User: The target is a glyoxalase/bleomycin resistance/dioxygenase family protein from Gammaproteobacteria, possibly one domain of it.
Target sequence: MNPSAVLIHVPDVAKGLEWYKKAFPDAVTVYYPEFNFTILDLNGFSLEIVQADEKVCSGKSGTVLYWSVASLPVALAHFETLGAHLYRGPIDIENGLSMCQVEDPFGNLIGIRGATASPEP
Starting minibinder, 66 residues: RRLHVYTFGYRRNKKTGGWDVRPAGGDSDDLSADPPEVRSFARHAPELLPDDAEFVTVILLQFDDQ

Predicted starting complex, target first:
């Protein structure tokens, strides 16, 4: 069994996709003209931006997904430049790592874990 | 390039006010088999959970050549 995809629910798919393309710049955009549908491919793992509605919407409860990054302060600054904001943390943990949660502009949480990193500039 | 997925369940312990951890992808003792950086993450993840939740799932995505 291999992980395949995560669905991120947003109120506007075009705006959500544009934001997530900038947030995950290493993702390869794959467009399916037959359905006018776009995914963000991260080395065989799909990040899919889908329409929220009353029954399924963006939110901060249930499951928190964490992405591994090279440097936590660099990634946090990257997300903040894009209009996300720090929601919880950061906290330092063992092995020279830190972790936090940011809120995307749509109300979803993005977890990140990475090196505590070199000193801040 | 291989993607590793680690899944952890955290249940609020009403008696202590803390959190009980259960790896959802394995058994009750599978934290000892995880890499040190994954075990460290699992121990600290509850520090970033809401006080009013009873159960939260946390998923860590890790590429093995990062």
């Amino acid at each position: 069994m291999n992980p395949s995809a995560v669905l991120i629910h947003v109120p506007d798919v075009a705006k959500g996709l544009e934001w997530y393309k900038k947030a995950f710049p290493d993702a390869v955009t794959v467009y399916y003209p037959e359905f006018n549908f776009t995914i963000l491919d991260l080395n065989g793992f799909s990040l899919e931006i889908v329409q929220a509605d009353e029954k399924v919407c963006s939110g901060k409860s249930g499951t928190v997904l964490y992405w591994s990054v090279a440097s936590l302060p660099v990634a946090l600054a990257h997300f903040e430049t894009l209009g996300a904001h720090l929601y919880r943390g950061p906290i330092d943990i063992e092995n020279g790592l830190s972790m936090c949660q940011v809120e995307d502009p749509f109300g979803n949480l993005i977890g990140i874990r990475g090196a505590t990193a070199s000193p801040e500039p | 390039r291989r993607l590793h997925v680690y899944t952890f369940g955290y249940r609020r312990n009403k008696k202590t006010g803390g959190w009980d951890v259960r790896p959802a992808g394995g058994d009750s003792d599978d934290l000892s088999a995880d890499p040190p950086e994954v075990r460290s993450f699992a121990r600290h993840a509850p520090e970033l959970l809401p006080d009013d939740a009873e159960f939260v799932t946390v998923i860590l995505l890790q590429f093995d050549d990062q």
Where is the site?

Reply: It lies mostly on target strands, including G62 to S68 and the region from R88 to Q101, with F45 and R113 alongside. The binder pairs its third strand with the target's backbone and lays its helix beside it. All structures and binding effects here are computed, not measured.

User: The first trial changes the binder's Q to N at position 66. What happens?

Reply: The predicted effect is neutral. This terminal glutamine only grazes target S68, and asparagine finds no lasting partner, so there is little to lose. The starting design remains the running best.

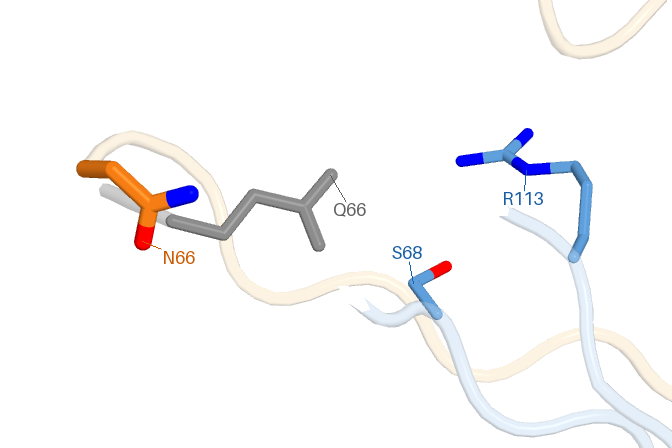
Q to N at position 66 near target S68 and R113, with the old side chain gray, the new one orange and target residues blue. Here and below, any dashes link polar atoms that lie close in one sampled model; the discussion ignores those that don't recur across predictions.

User: What about S to V at position 40?

Reply: It is computed to be unfavorable and is dropped. From the helix, serine hydrogen-bonds to both the backbone and side chain of target E94. Valine touches target I93 and E94 but has no hydroxyl, and nonpolar contact apparently cannot replace those bonds.

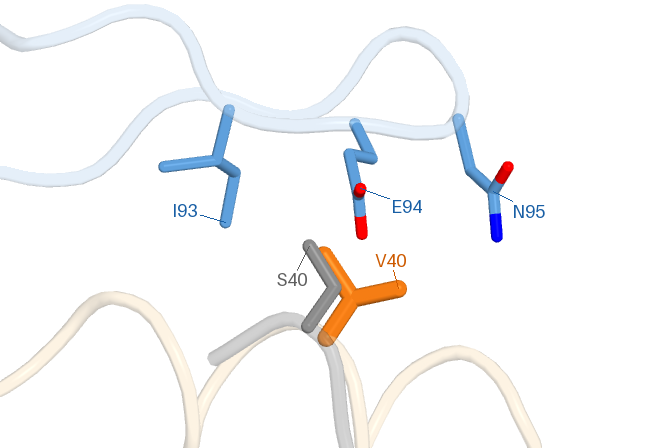
S to V at position 40, with target I93, E94 and N95.

User: And L to S at position 60?

Reply: The predicted effect is negative, so leucine stays. It reaches from the third strand to target Y66 and R113. With serine, the binder cannot be placed reliably, so any explanation is tentative, but a small polar group probably leaves that surface uncovered.

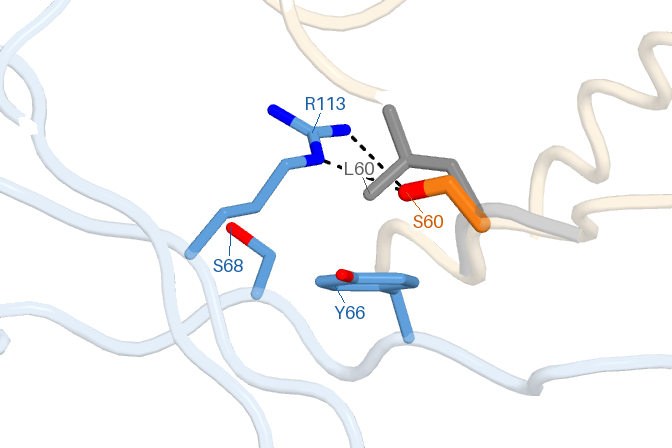
L to S at position 60, with target Y66, S68 and R113.

User: How does F to W at position 63 fare?

Reply: This substitution is computed to be favorable and gives a new running best. At the end of the third strand, phenylalanine rests against target N43. Tryptophan also reaches L42 and F45, suggesting that its larger ring covers more hydrophobic surface.

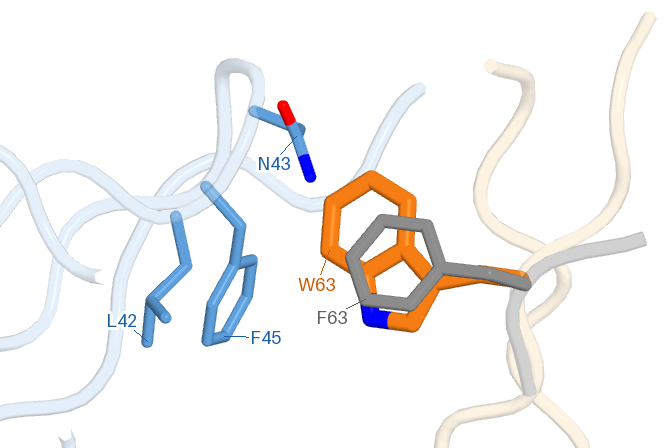
F to W at position 63, with target L42, N43 and F45.

User: What does R to S at position 1 do?

Reply: Its predicted effect is positive, and it carries forward. Either terminal residue merely brushes target N43. Meanwhile, binder W63 trades target L42 and F45 for W67, though these contacts do not clearly explain the gain.

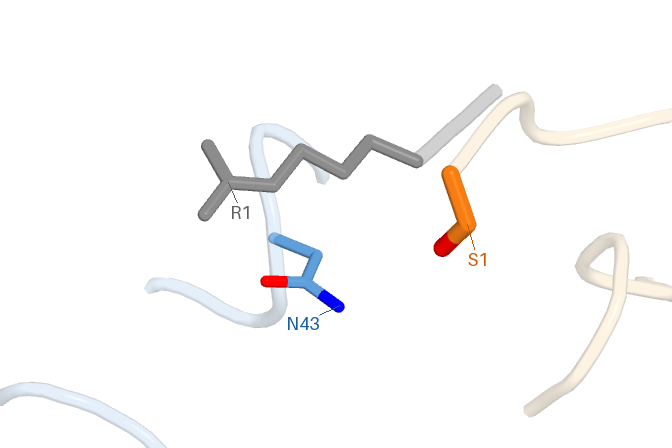
R to S at position 1, with target N43.

User: And F to V at position 55?

Reply: The prediction is essentially unchanged, and phenylalanine stays. It has no persistent target contact from its place in the third strand, while valine just skims target G62. Binder E37 also meets target L97, without evident benefit.

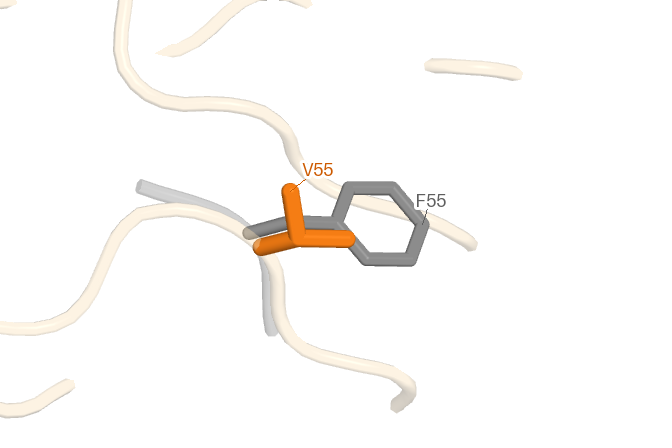
F to V at position 55, with no target residue close enough to draw.

User: What about G to E at position 9 together with A to Q at position 45?

Reply: The pair is computed to be favorable, and both enter the running best. Position 9, in the first strand, makes no sustained target contact either way. In the helix, A45 hardly reaches target M99, whereas glutamine lies against target Y66 and hydrogen-bonds to it. Binder E37 and H44 also gain contact with target N95 and E94, respectively. Reaching Y66 could help, but neither substitution is isolated.

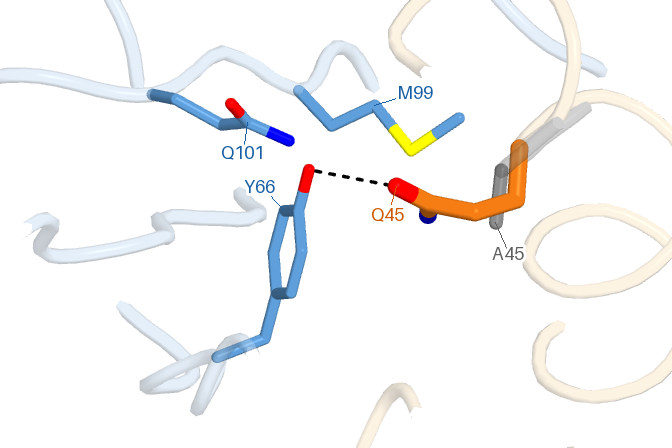
A to Q at position 45, with target Y66, M99 and Q101.

User: How about D to M at position 34?

Reply: The predicted effect is positive, so methionine is kept. Neither residue in this loop holds a contact with the target, and binder L3 loses its contact with target P3. The interface offers no explanation for the improvement.

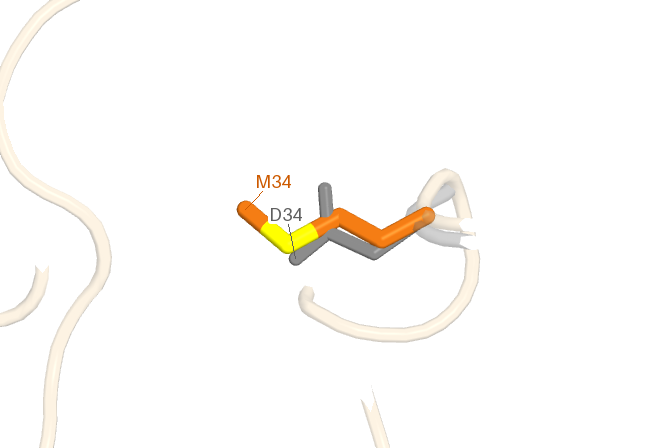
D to M at position 34, with no target residue close enough to draw.

User: What happens with F to L at position 55?

Reply: It is computed to be neutral and is not adopted. Both side chains only skim target G62. Like the valine result, this suggests that the size of the hydrophobic group matters little here.

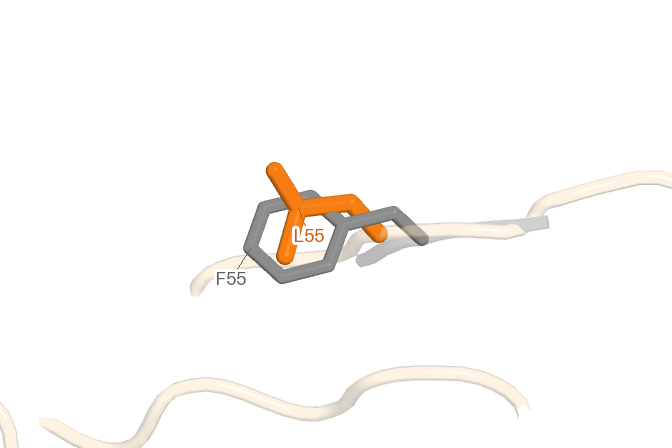
F to L at position 55, with no target residue close enough to draw.

User: And T to L at position 57 with L to T at position 60?

Reply: The predicted effect is strongly negative, and both are discarded. L57 preserves the backbone pairing with target G62 and V64 and the contact with T63. T60 hydrogen-bonds to target R113 and the Y66 backbone, but gives up leucine's packing against Y66. Binder L61 loses a backbone bond to target S68 while gaining one to R113, and binder W63 leaves target W67. The serine trial makes position 60 the likelier cause, although this pair cannot prove it.

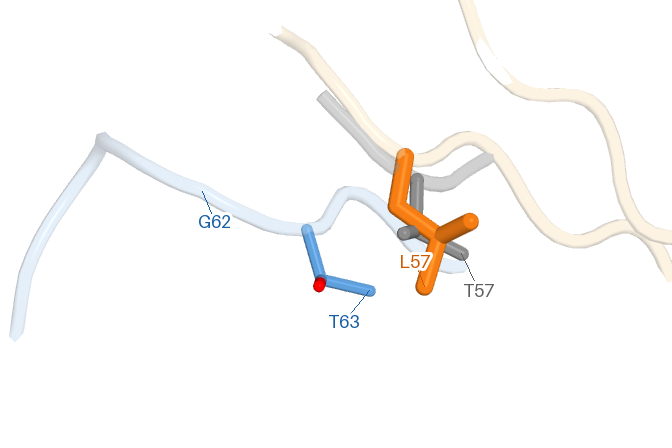
T to L at position 57, with target G62 and T63.

User: What about V to E at position 38 with F to I at position 41?

Reply: Together these helix substitutions are computed to be highly unfavorable, so neither stays. E38 forms a salt bridge with target R113, which valine scarcely reaches. I41 retains phenylalanine's contacts with target M99 and R113 but loses Y66. Among other shifts, binder L60 leaves target R113, and binder L61 loses a backbone bond to target S68. Removing the ring may disturb this cluster, but the substitutions' effects cannot be separated.

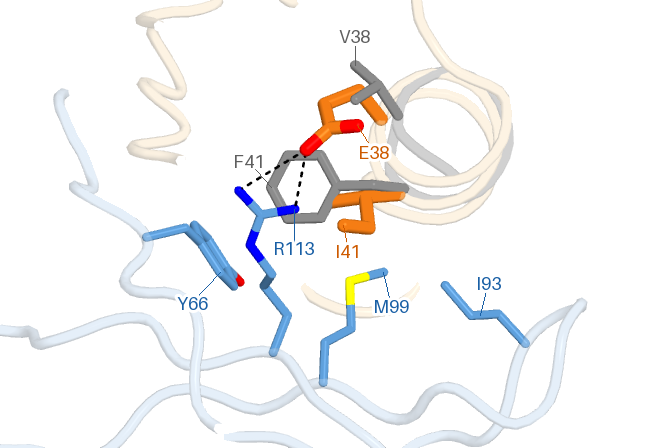
V to E at position 38 and F to I at position 41, with target Y66, I93, M99 and R113.

User: And P to G at position 50?

Reply: No appreciable effect is predicted, and proline remains. It sits in a loop against target R88, which glycine only just reaches. That contact seems to contribute little.

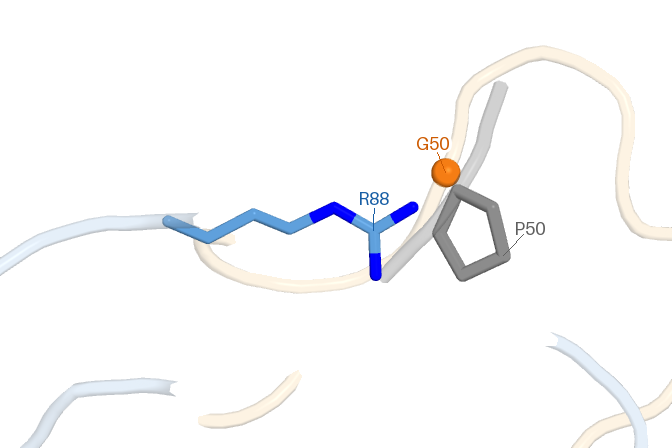
P to G at position 50, with target R88.

User: How does P to Y at position 36 fare with T to E at position 57?

Reply: The combination is computed to be neutral, leaving the running best unchanged. In the helix, proline grazes target N95, while tyrosine lies against E94 and N95. E57 keeps the strand pairing and adds a hydrogen bond to target T63. These extra contacts bring no net gain, perhaps because exposed groups already interact well with water.

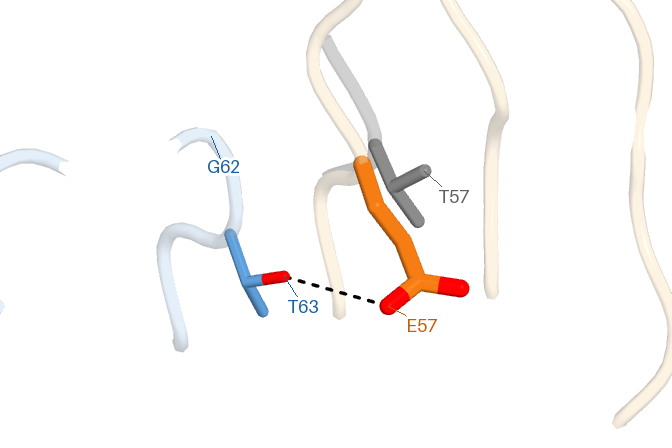
T to E at position 57, with target G62 and T63.

User: What does F to E at position 41 do?

Reply: Its predicted effect is sharply negative, so phenylalanine stays. Glutamate still touches target M99 and R113, adding a salt bridge to the latter, but loses Y66. Binder L60 also leaves target R113. Isoleucine likewise misses Y66, suggesting that this spot needs a broad aromatic ring, which a charge pair cannot replace.

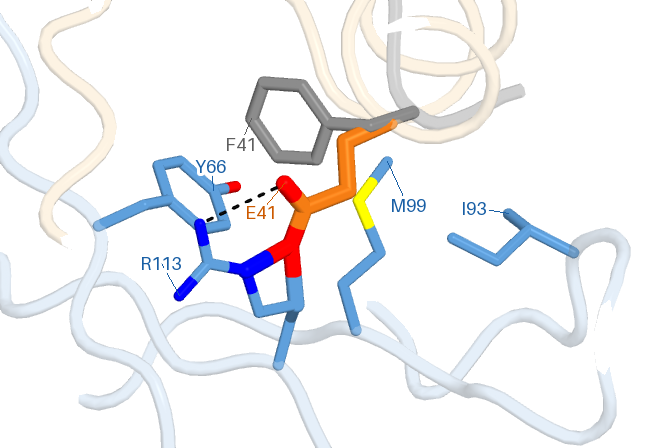
F to E at position 41, with target Y66, I93, M99 and R113.

User: And Q to M at position 45?

Reply: The predicted effect is negligible, and glutamine is retained. Methionine gives up the hydrogen bond to target Y66 but still lies against it and adds M99. Nonpolar contact may compensate, or the bond may matter little.

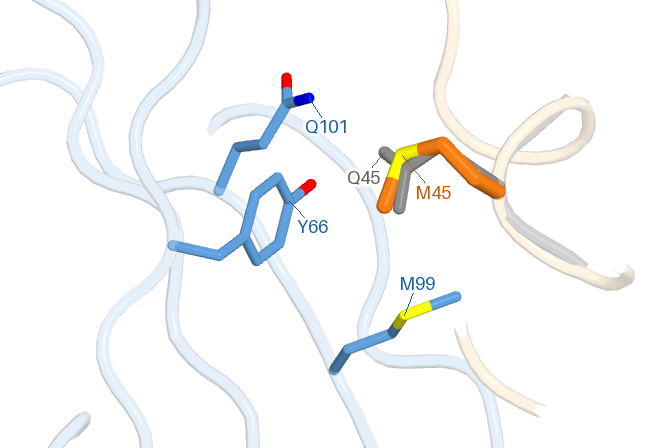
Q to M at position 45, with target Y66, M99 and Q101.

User: What about E to Y at position 47?

Reply: It is computed to make no real difference and is set aside. Both helix side chains rest on target I91. Binder S40 and H44 lose their hydrogen bonds to the side chain of target E94, while S40 keeps its bond to the backbone. That surviving bond may be the more important loss with valine at position 40.

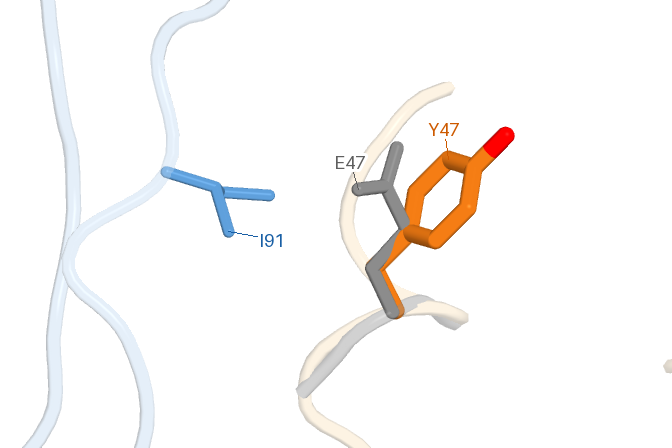
E to Y at position 47, with target I91.

User: And L to K at position 61?

Reply: This is computed to be very unfavorable, and leucine is kept. It nestles among target F45, L65 and W67 while its backbone pairs with Y66 and S68. The lysine variant has no dependable modelled placement, so its contacts are unknown. A charge would plausibly be costly in this hydrophobic patch.

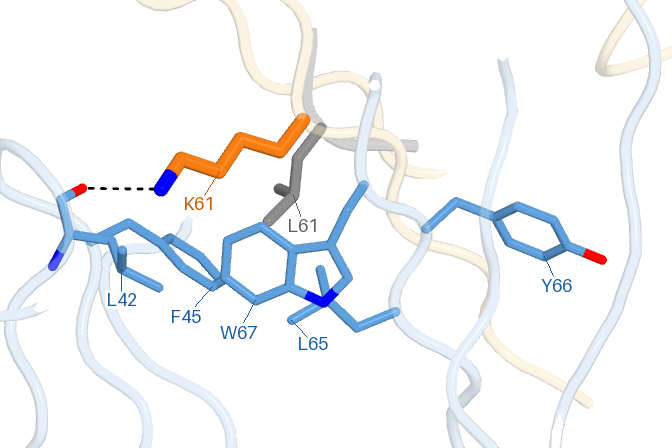
L to K at position 61, with target L42, F45, L65, Y66 and W67.

User: Which design is best overall?

Reply: It carries F to W at position 63, R to S at position 1, G to E at position 9, A to Q at position 45 and D to M at position 34. It is predicted to be far better than the start, with a confidently modelled interface.
Final sequence: SRLHVYTFEYRRNKKTGGWDVRPAGGDSDDLSAMPPEVRSFARHQPELLPDDAEFVTVILLQWDDQ

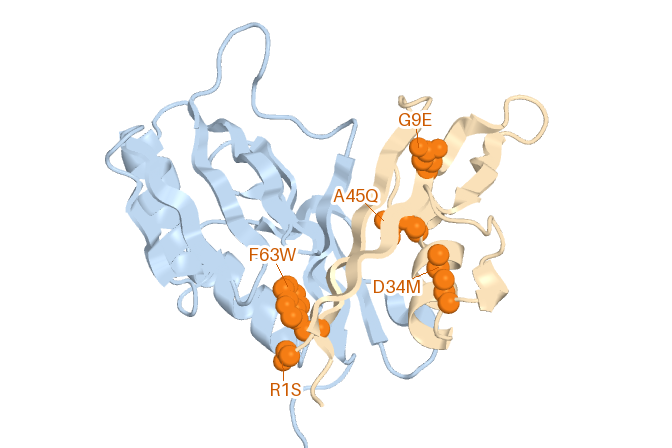
The final complex, with the target pale blue, the binder pale orange and side chains that differ from the start as orange spheres.

User: What does this target want from a binder?

Reply: The predictions favor a strand whose positions 57, 59 and 61 pair with the target backbone from G62 to S68. Along it, they favor leucine at 60 against target Y66 and R113, leucine at 61 among target F45, L65 and W67, and tryptophan over phenylalanine at 63.

In the helix, they favor phenylalanine at 41 against target Y66, M99 and R113, and serine at 40 bonding to target E94. Glutamine and methionine serve similarly at 45. Binder R43, H44 and L48 also contact the target, but no trial changes them. Positions 47, 50, 55 and 66 tolerate the substitutions tried.

The predictions argue against charge at 41 or 61, small polar residues at 60 and valine at 40. New salt bridges or hydrogen bonds to target R113 do not rescue designs that lose packing against target Y66.